Student: The target is a thioredoxin from Bacteroidota, possibly a single domain: MQNVFSYADFSQKMEGHDRVALLIHNPENEFSRCAFRSITEALHLSQTISVFIADVSQVRDIHSVYRIENEPSLLLFVKGELVNVVEGCHESDYFKAMMDHGLSGKN

The starting antibody Fv is: VH: EVQLVESGGGLVQPGGSLRLSCAASGFSISSSSSHWVRQAPGKGLEWVASISGSGSRTYYADSVKGRFTISADTSKNTAYLQMNSLRAEDTAVYYCARYGGGGVTRIFAYWGQGTLVTVSS VL: DIQMTQSPSSLSASVGDRVTITCRASQSIKNFLAWYQQKPGKAPKLLIYSASSLQSGVPSRFSGSRSGTDFTLTISSLQPEDFATYYCQQNLGAPRTFGQGTKVEIK

Predicted complex (target, then binder):
Amino acid sequence: MQNVFSYADFSQKMEGHDRVALLIHNPENEFSRCAFRSITEALHLSQTISVFIADVSQVRDIHSVYRIENEPSLLLFVKGELVNVVEGCHESDYFKAMMDHGLSGKN
Amino acid sequence: EVQLVESGGGLVQPGGSLRLSCAASGFSISSSSSHWVRQAPGKGLEWVASISGSGSRTYYADSVKGRFTISADTSKNTAYLQMNSLRAEDTAVYYCARYGGGGVTRIFAYWGQGTLVTVSS
Amino acid sequence: DIQMTQSPSSLSASVGDRVTITCRASQSIKNFLAWYQQKPGKAPKLLIYSASSLQSGVPSRFSGSRSGTDFTLTISSLQPEDFATYYCQQNLGAPRTFGQGTKVEIK
């Protein structure tokens, strides 16, 4: 997963990618660490998606843009459009399915 | 299989207090947000409050802010709504609701059957 | 706060009729809109998510669409079990807001 340091940084890094995920991560939160590990495992099973990470200790301007209500949150984008938000920690198979199916949803 | 069971409703006088419980089974409440939605008799649905799966973030409708407190006990897999300074307009069926799996996590796919709160002299 | 304006407040229809219910958001909610069905004495049931996606087990006579901030629920051929109250709901973020509801009654 590649770090982003602001909303502007994320917006620039998202350009040119058809499918993107952004993890809103709090390293001091056990559920966020859980989600980080599960998403990392899911990425070994899916190589078609770019996943970025925003550490909330360093990045706060993203919350208001996407109305983040929970950490962890995995934001799913298709062609620059937010199409789904996955909250909390789940098993790696769940995250893989969400990254595969949630990004293939009709928009 | 996911089940949500509300309890703690009843008749209370204005200014009184009640504590509602939402016992979850078949799913961990720590996996996503827990929500309360109410419906006054003959009226529409009103979202009331939510708590994140970690418990770190809480949100309230303006109509209840300062009077209601949402909380969760992961060891009992139960969410709570502490309702203080109750008013007649708080009379409603209170549902607990939560997000579903299967590709959409911000949609209330699971609802309890509701518990009635009546605030009357 | 995002307000959801739903219309009509009620309608009368016959079995077999095509029924259309509309909902307008006070600002962009992208595709973060759900439709629920509620029968007397029961909790709401999810019908449509992400504006146009059918929930599992929901009959194909139900459909949803979006045009900007305007959303439509359509029942292509009304069945006896479809007489209920219908609600739209934005789920972009807190506070979650519902439309006022549309009661569909038998003519």

Where does it sit?

Tutor: Along the target's L82–E87 strand and the loop around R67 and E69. H: and L: mark the antibody's heavy and light chains, each numbered sequentially; unprefixed residues are the target's. All structures and binding effects here are computed, not observed.

Student: True or false: H:S54Y/L:K30F/L:S53N is predicted to bind less tightly than the start.

Tutor: False; much more tightly. In CDR-H2, H:Y54 rests against F31, N70 and G88, where serine made only glancing contact. In CDR-L1, L:F30 covers Y66, E81 and L82, while L:N53 grazes K106. The rings probably bury more surface, though no mutation is isolated. All three carry forward.

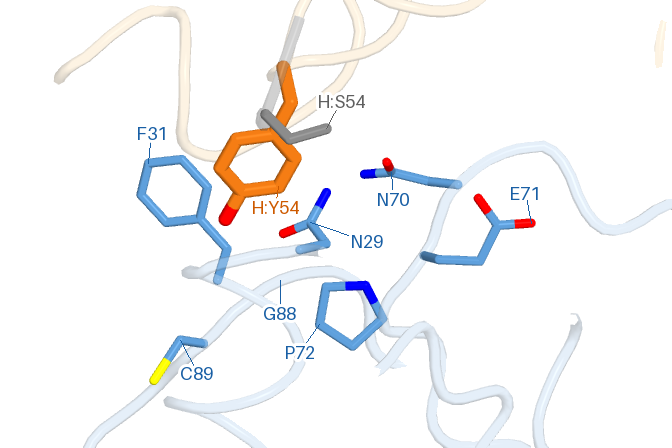
H:S54Y near F31, N70 and G88, with the old side chain gray, the new orange and target residues blue. Each close-up shows one of several predicted models, with close polar atoms joined by dashes; the text goes by what most predictions agree on, which may be fewer bonds.

Student: Describe the predicted binding of H:G102P/H:T105R against the best design so far.

Tutor: Tighter, so both stay. In CDR-H3, H:P102 packs against Y94 and hydrogen-bonds to it through the backbone, where glycine hardly touched. Proline may also stiffen the loop. H:R105 gives up threonine's bond to the V85 backbone.

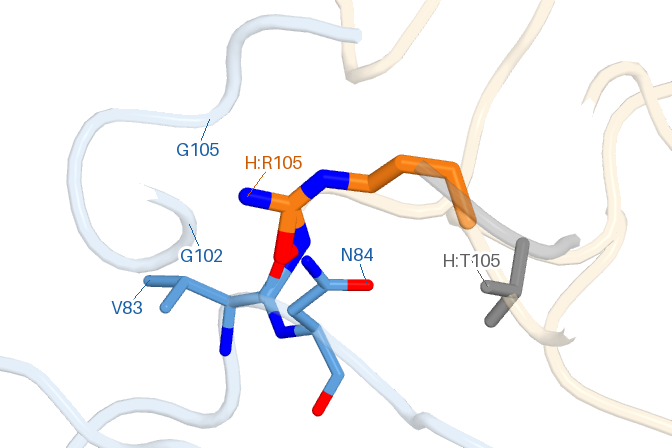
H:T105R near N84 and G105, with the old binder overlaid on the new pose.

Student: Does H:R106K/L:F30G bind more tightly in the model?

Tutor: No, far less tightly than the best design so far, and no reliable pose emerges. H:R106 had formed a salt bridge with E87, and L:F30 covered Y66 and L82. Lysine's shorter reach or the missing ring could be responsible.

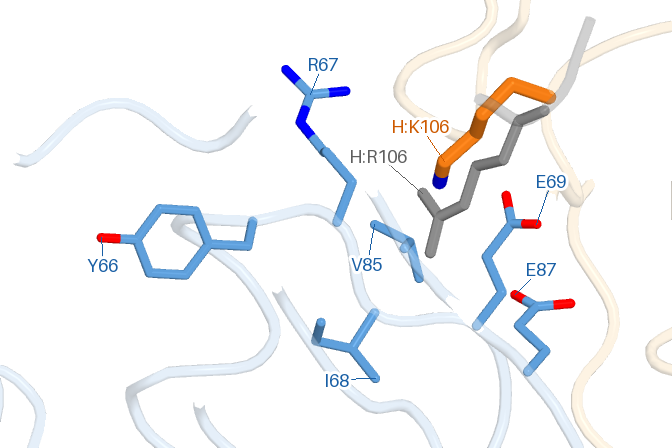
H:R106K near V85 and E87.

Student: Is predicted binding worse after H:Y54L/H:R57K/H:G103S/L:L92R?

Tutor: Yes, much worse. Previously H:Y54 touched G88, H:R57 paired with E71, H:G103 skimmed the strand and L:L92 lay against R67. Arginine beside R67 might be repelled, but the pose is too uncertain to tell.

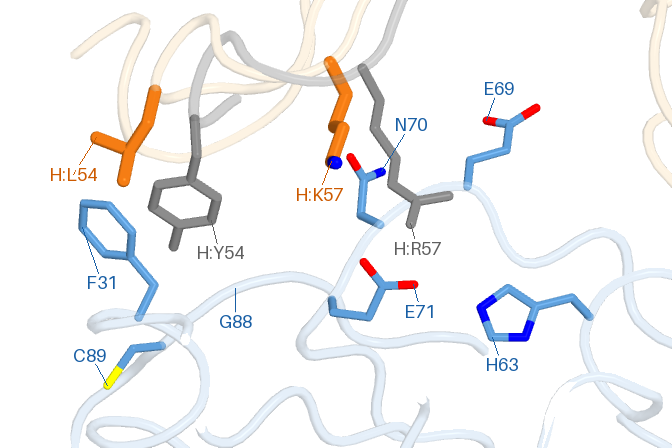
H:Y54L/H:R57K near G88 and E71, overlaid on the earlier pose.

Student: True or false: H:S52G/H:V104S/H:R105L/L:F30R should bind less tightly.

Tutor: True, far less tightly by prediction. H:S104 gains a hydrogen bond to Y94, and H:L105 stays peripheral. But H:G52 loses serine's bond to N70, L:R30 leaves L82, and L:F32 lifts off the strand, probably exposing nonpolar surface.

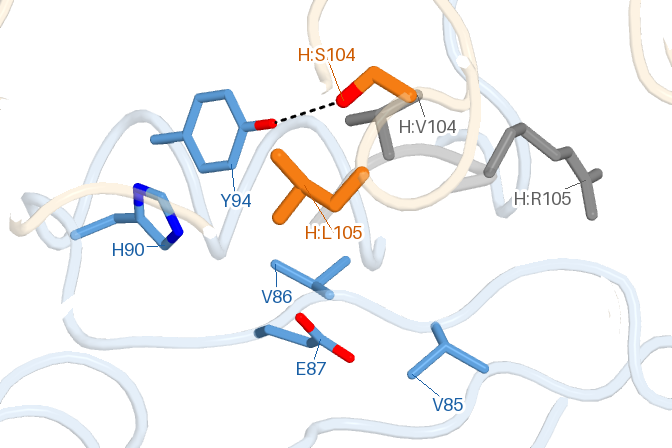
H:R105L/H:V104S near V85 and Y94, with the old binder overlaid on the new pose.

Student: How does H:R57N/H:G100H/L:L92F/L:R96Y compare?

Tutor: It is predicted to bind more tightly and becomes the best design so far. H:N57 trades the E71 salt bridge for a bond to the E69 backbone. In CDR-L3, L:F92 reaches Y66 as well as R67, and L:Y96 replaces a salt bridge to E69 with packing and a hydrogen bond. H:H100 makes no lasting contact. Close fit may matter more here than charge pairing.

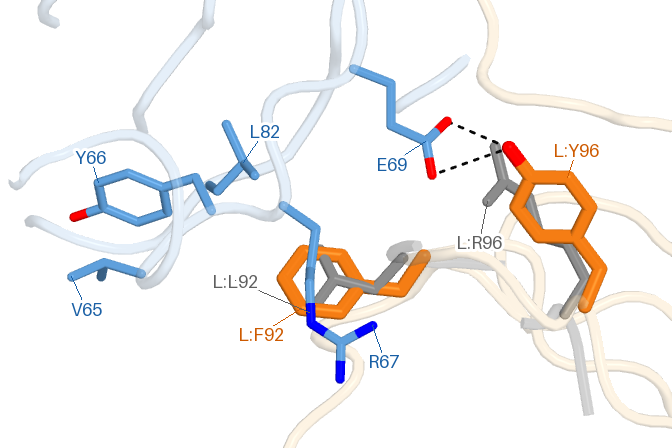
L:L92F/L:R96Y beside Y66, R67 and E69.

Student: Is H:Y59F/L:F92Y/L:G93S expected to bind more tightly than that?

Tutor: No, less tightly. H:F59 lacks the hydroxyl that bonded to the E69 backbone. L:Y92 packs as before, and L:S93 gains a bond to R67, but L:A94 loses its backbone bond there. Those lost bonds may outweigh the gain.

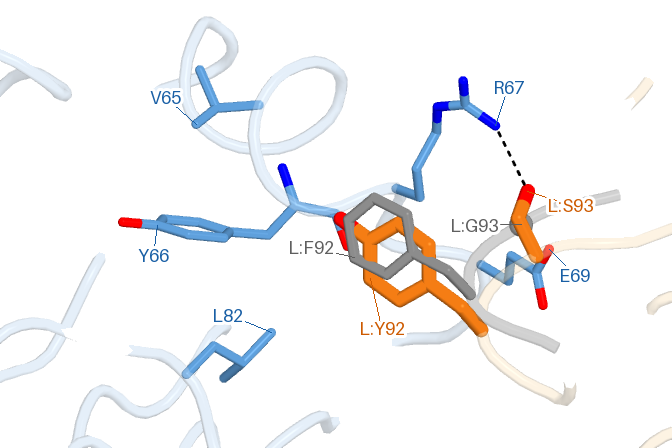
L:F92Y/L:G93S beside Y66 and R67.

Student: Does H:N57I/L:Y96N make a worse binder?

Tutor: Yes, predicted binding is worse. H:I57 lies along E69 to E71, but its side chain cannot hydrogen-bond, and the smaller L:N96 scarcely reaches E69. The pose shifts, and H:Y59 also loses its bond, suggesting that E69 anchors the binder.

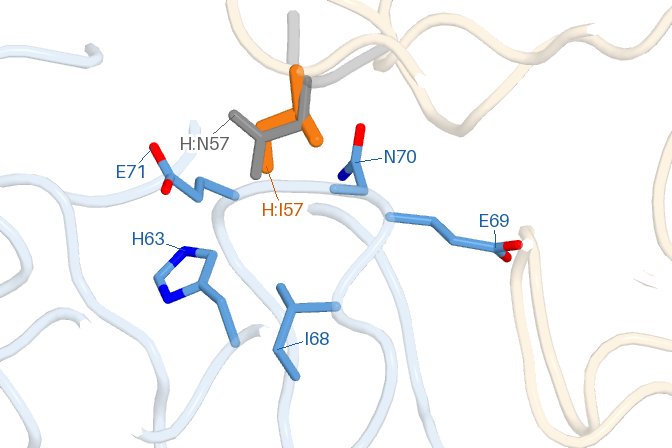
H:N57I near E69 and N70, with the old binder overlaid on the new pose.

Student: True or false: L:F30L/L:Y96V weakens predicted binding.

Tutor: True, greatly. L:L30 keeps L82 but loses Y66 and E81, and L:V96 lets go of E69. Both seem too small to replace the rings.

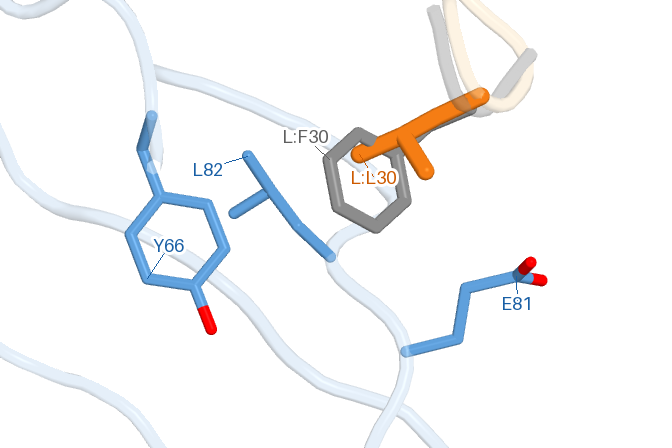
L:F30L beside Y66, E81 and L82.

Student: Describe how H:S52G/H:N57K/L:F32L fares.

Tutor: It binds much more weakly in the model. Position H:52 still only brushes N70, and H:K57 keeps the E69 backbone bond. In CDR-L1, L:L32 holds L82 but loses N84, while L:F30 slips off E81, so thinner strand coverage is a plausible cause.

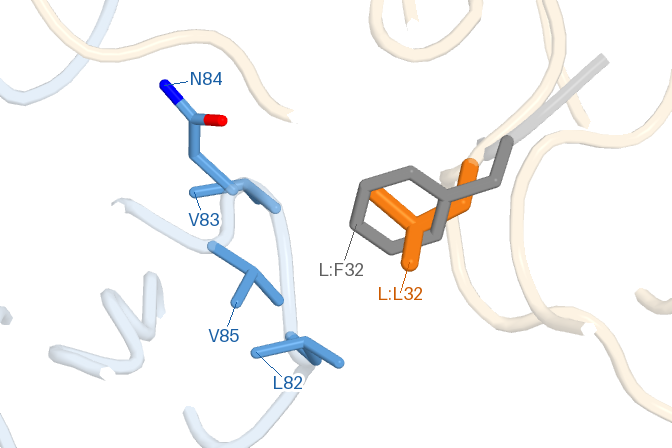
L:F32L beside L82 and N84.

Student: Does H:P102W/H:G103I/L:F32L tighten predicted binding?

Tutor: No, it is far weaker. H:W102 spreads over Y94, A97, M98 and H101 but loses proline's backbone bond, and H:I103 leaves the strand. L:L32 again misses N84, making it a recurring suspect, though never tried alone.

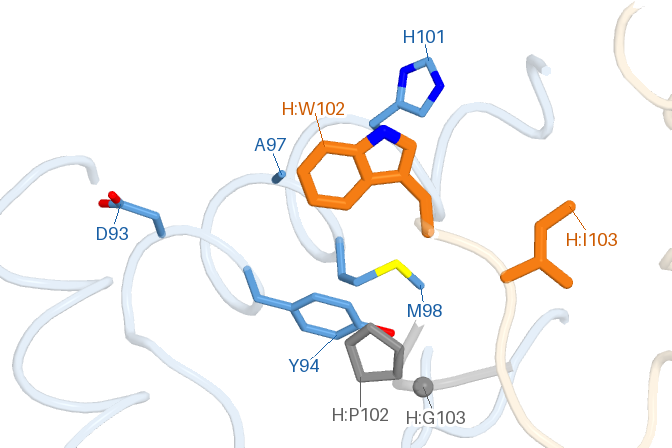
H:P102W/H:G103I near Y94 and M98, with the old binder overlaid on the new pose.

Student: Is the binder worse after H:S52T/H:Y54S/H:V104K?

Tutor: Yes, it is predicted to be. H:T52 and H:S54 actually sit closer to N70 and F31 than their predecessors, while H:K104 loses valine's faint contact with the strand. The contacts don't readily explain this one.

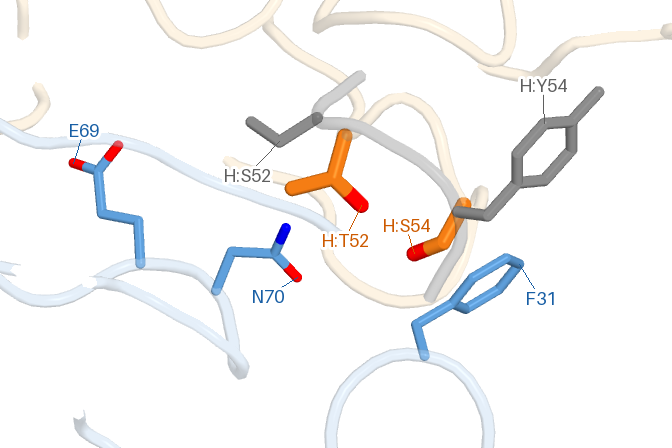
H:Y54S/H:S52T near F31 and N70.

Student: True or false: H:Y59H/L:A94K is expected to bind less tightly.

Tutor: True. L:K94 forms a salt bridge with E69, but alanine's backbone bonds to R67 and E69 disappear, and H:H59 loses tyrosine's hold on E69. The added charge apparently cannot compensate.

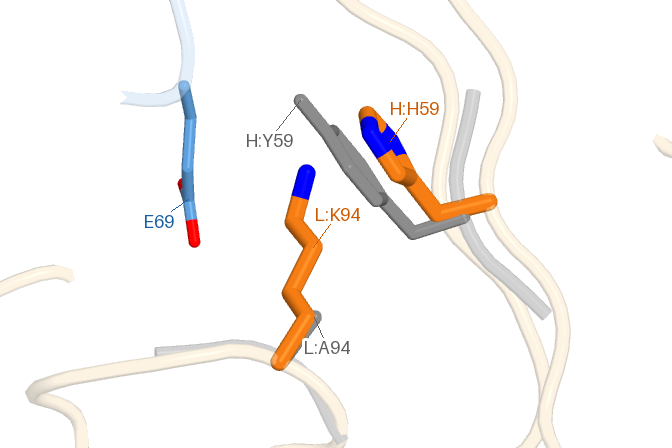
L:A94K/H:Y59H around E69.

Student: What is the prediction for L:F30W/L:F92L/L:Y96I?

Tutor: Much weaker binding. L:W30 keeps phenylalanine's contacts, but L:L92 loses Y66 and L:I96 loses E69. That points toward the missing CDR-L3 rings, without clearing tryptophan.

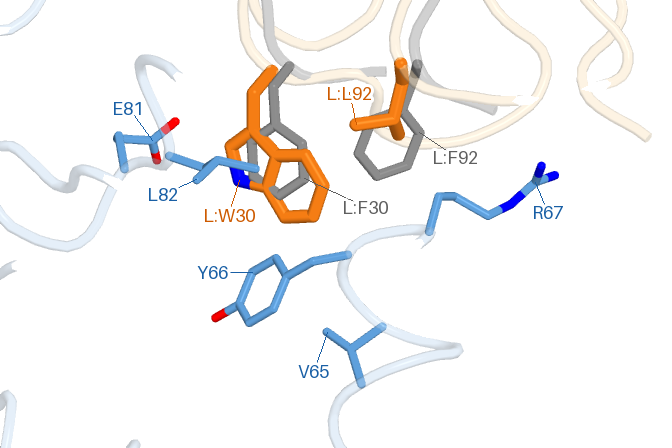
L:F30W/L:F92L around Y66, R67 and L82.

Student: Does H:Y54K/H:R105V/L:F30Y bind more tightly?

Tutor: No, less tightly in the model. H:K54 gains packing against F31, but L:Y30 loses E81. In the best design so far, H:R105 bonds to the R67 backbone, which valine's short, nonpolar side chain cannot do. Either loss could matter.

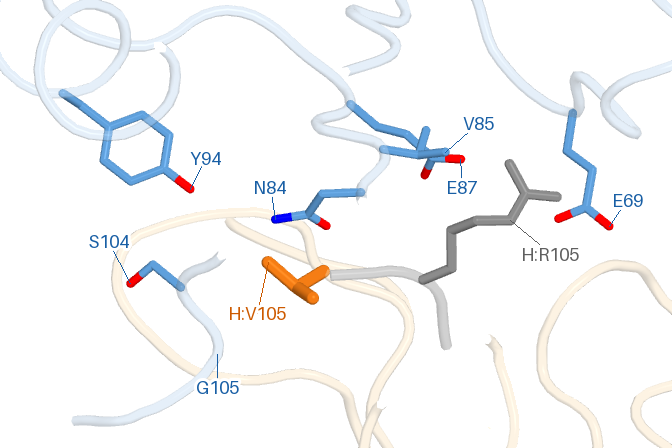
H:R105V near N84 and V85.

Student: Is predicted binding worse with H:G103S/H:V104N/H:R106N/L:F92W?

Tutor: Yes, far worse. H:S103 and H:N104 add hydrogen bonds to the strand, but H:N106 turns arginine's salt bridge, by now with E69, into a neutral hydrogen bond. L:W92 extends to L82 while L:F30 loses Y66 and L82, which suggests crowding.

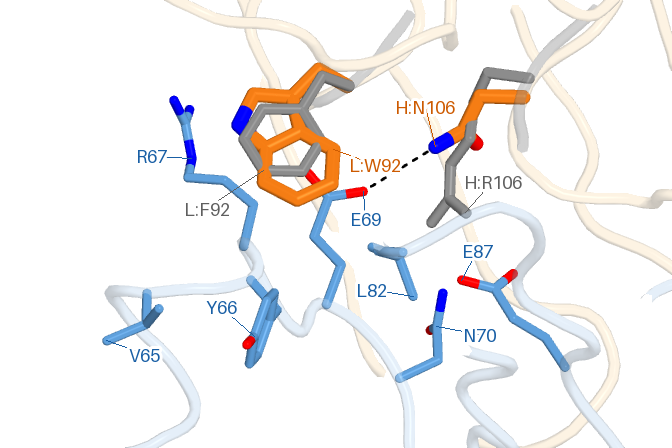
L:F92W/H:R106N around Y66, E69 and L82.

Student: Which design comes out best overall?

Tutor: The one from round six, with a confidently modelled interface and far tighter predicted binding than the start. It carries H:S54Y/H:R57N/H:G100H/H:G102P/H:T105R and L:K30F/L:S53N/L:L92F/L:R96Y.

Its sequence is: VH: EVQLVESGGGLVQPGGSLRLSCAASGFSISSSSSHWVRQAPGKGLEWVASISGYGSNTYYADSVKGRFTISADTSKNTAYLQMNSLRAEDTAVYYCARYHGPGVRRIFAYWGQGTLVTVSS VL: DIQMTQSPSSLSASVGDRVTITCRASQSIFNFLAWYQQKPGKAPKLLIYSASNLQSGVPSRFSGSRSGTDFTLTISSLQPEDFATYYCQQNFGAPYTFGQGTKVEIK

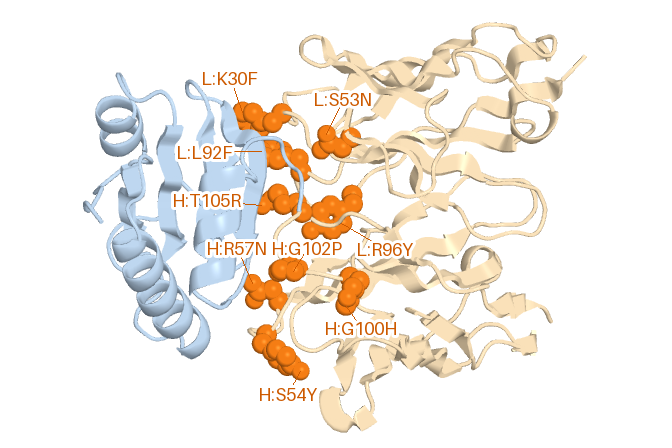
The final complex, target pale blue and binder pale orange, with mutated side chains as orange spheres.

Student: So what does this target want?

Tutor: The predictions favor phenylalanines at L:30, L:32 and L:92, covering Y66, R67, L82 and N84. Around E69, they favor hydrogen bonding from H:N57, H:Y59, L:Y96 and the L:A94 backbone, plus a salt bridge from H:R106. Proline at H:102 suits Y94, and H:R105 reaches the R67 backbone.

They disfavor shrinking those rings, crowding L:F30, or trading the bonds around E69 for extra packing or charge. Since mutations always came in groups, each individual preference remains an inference.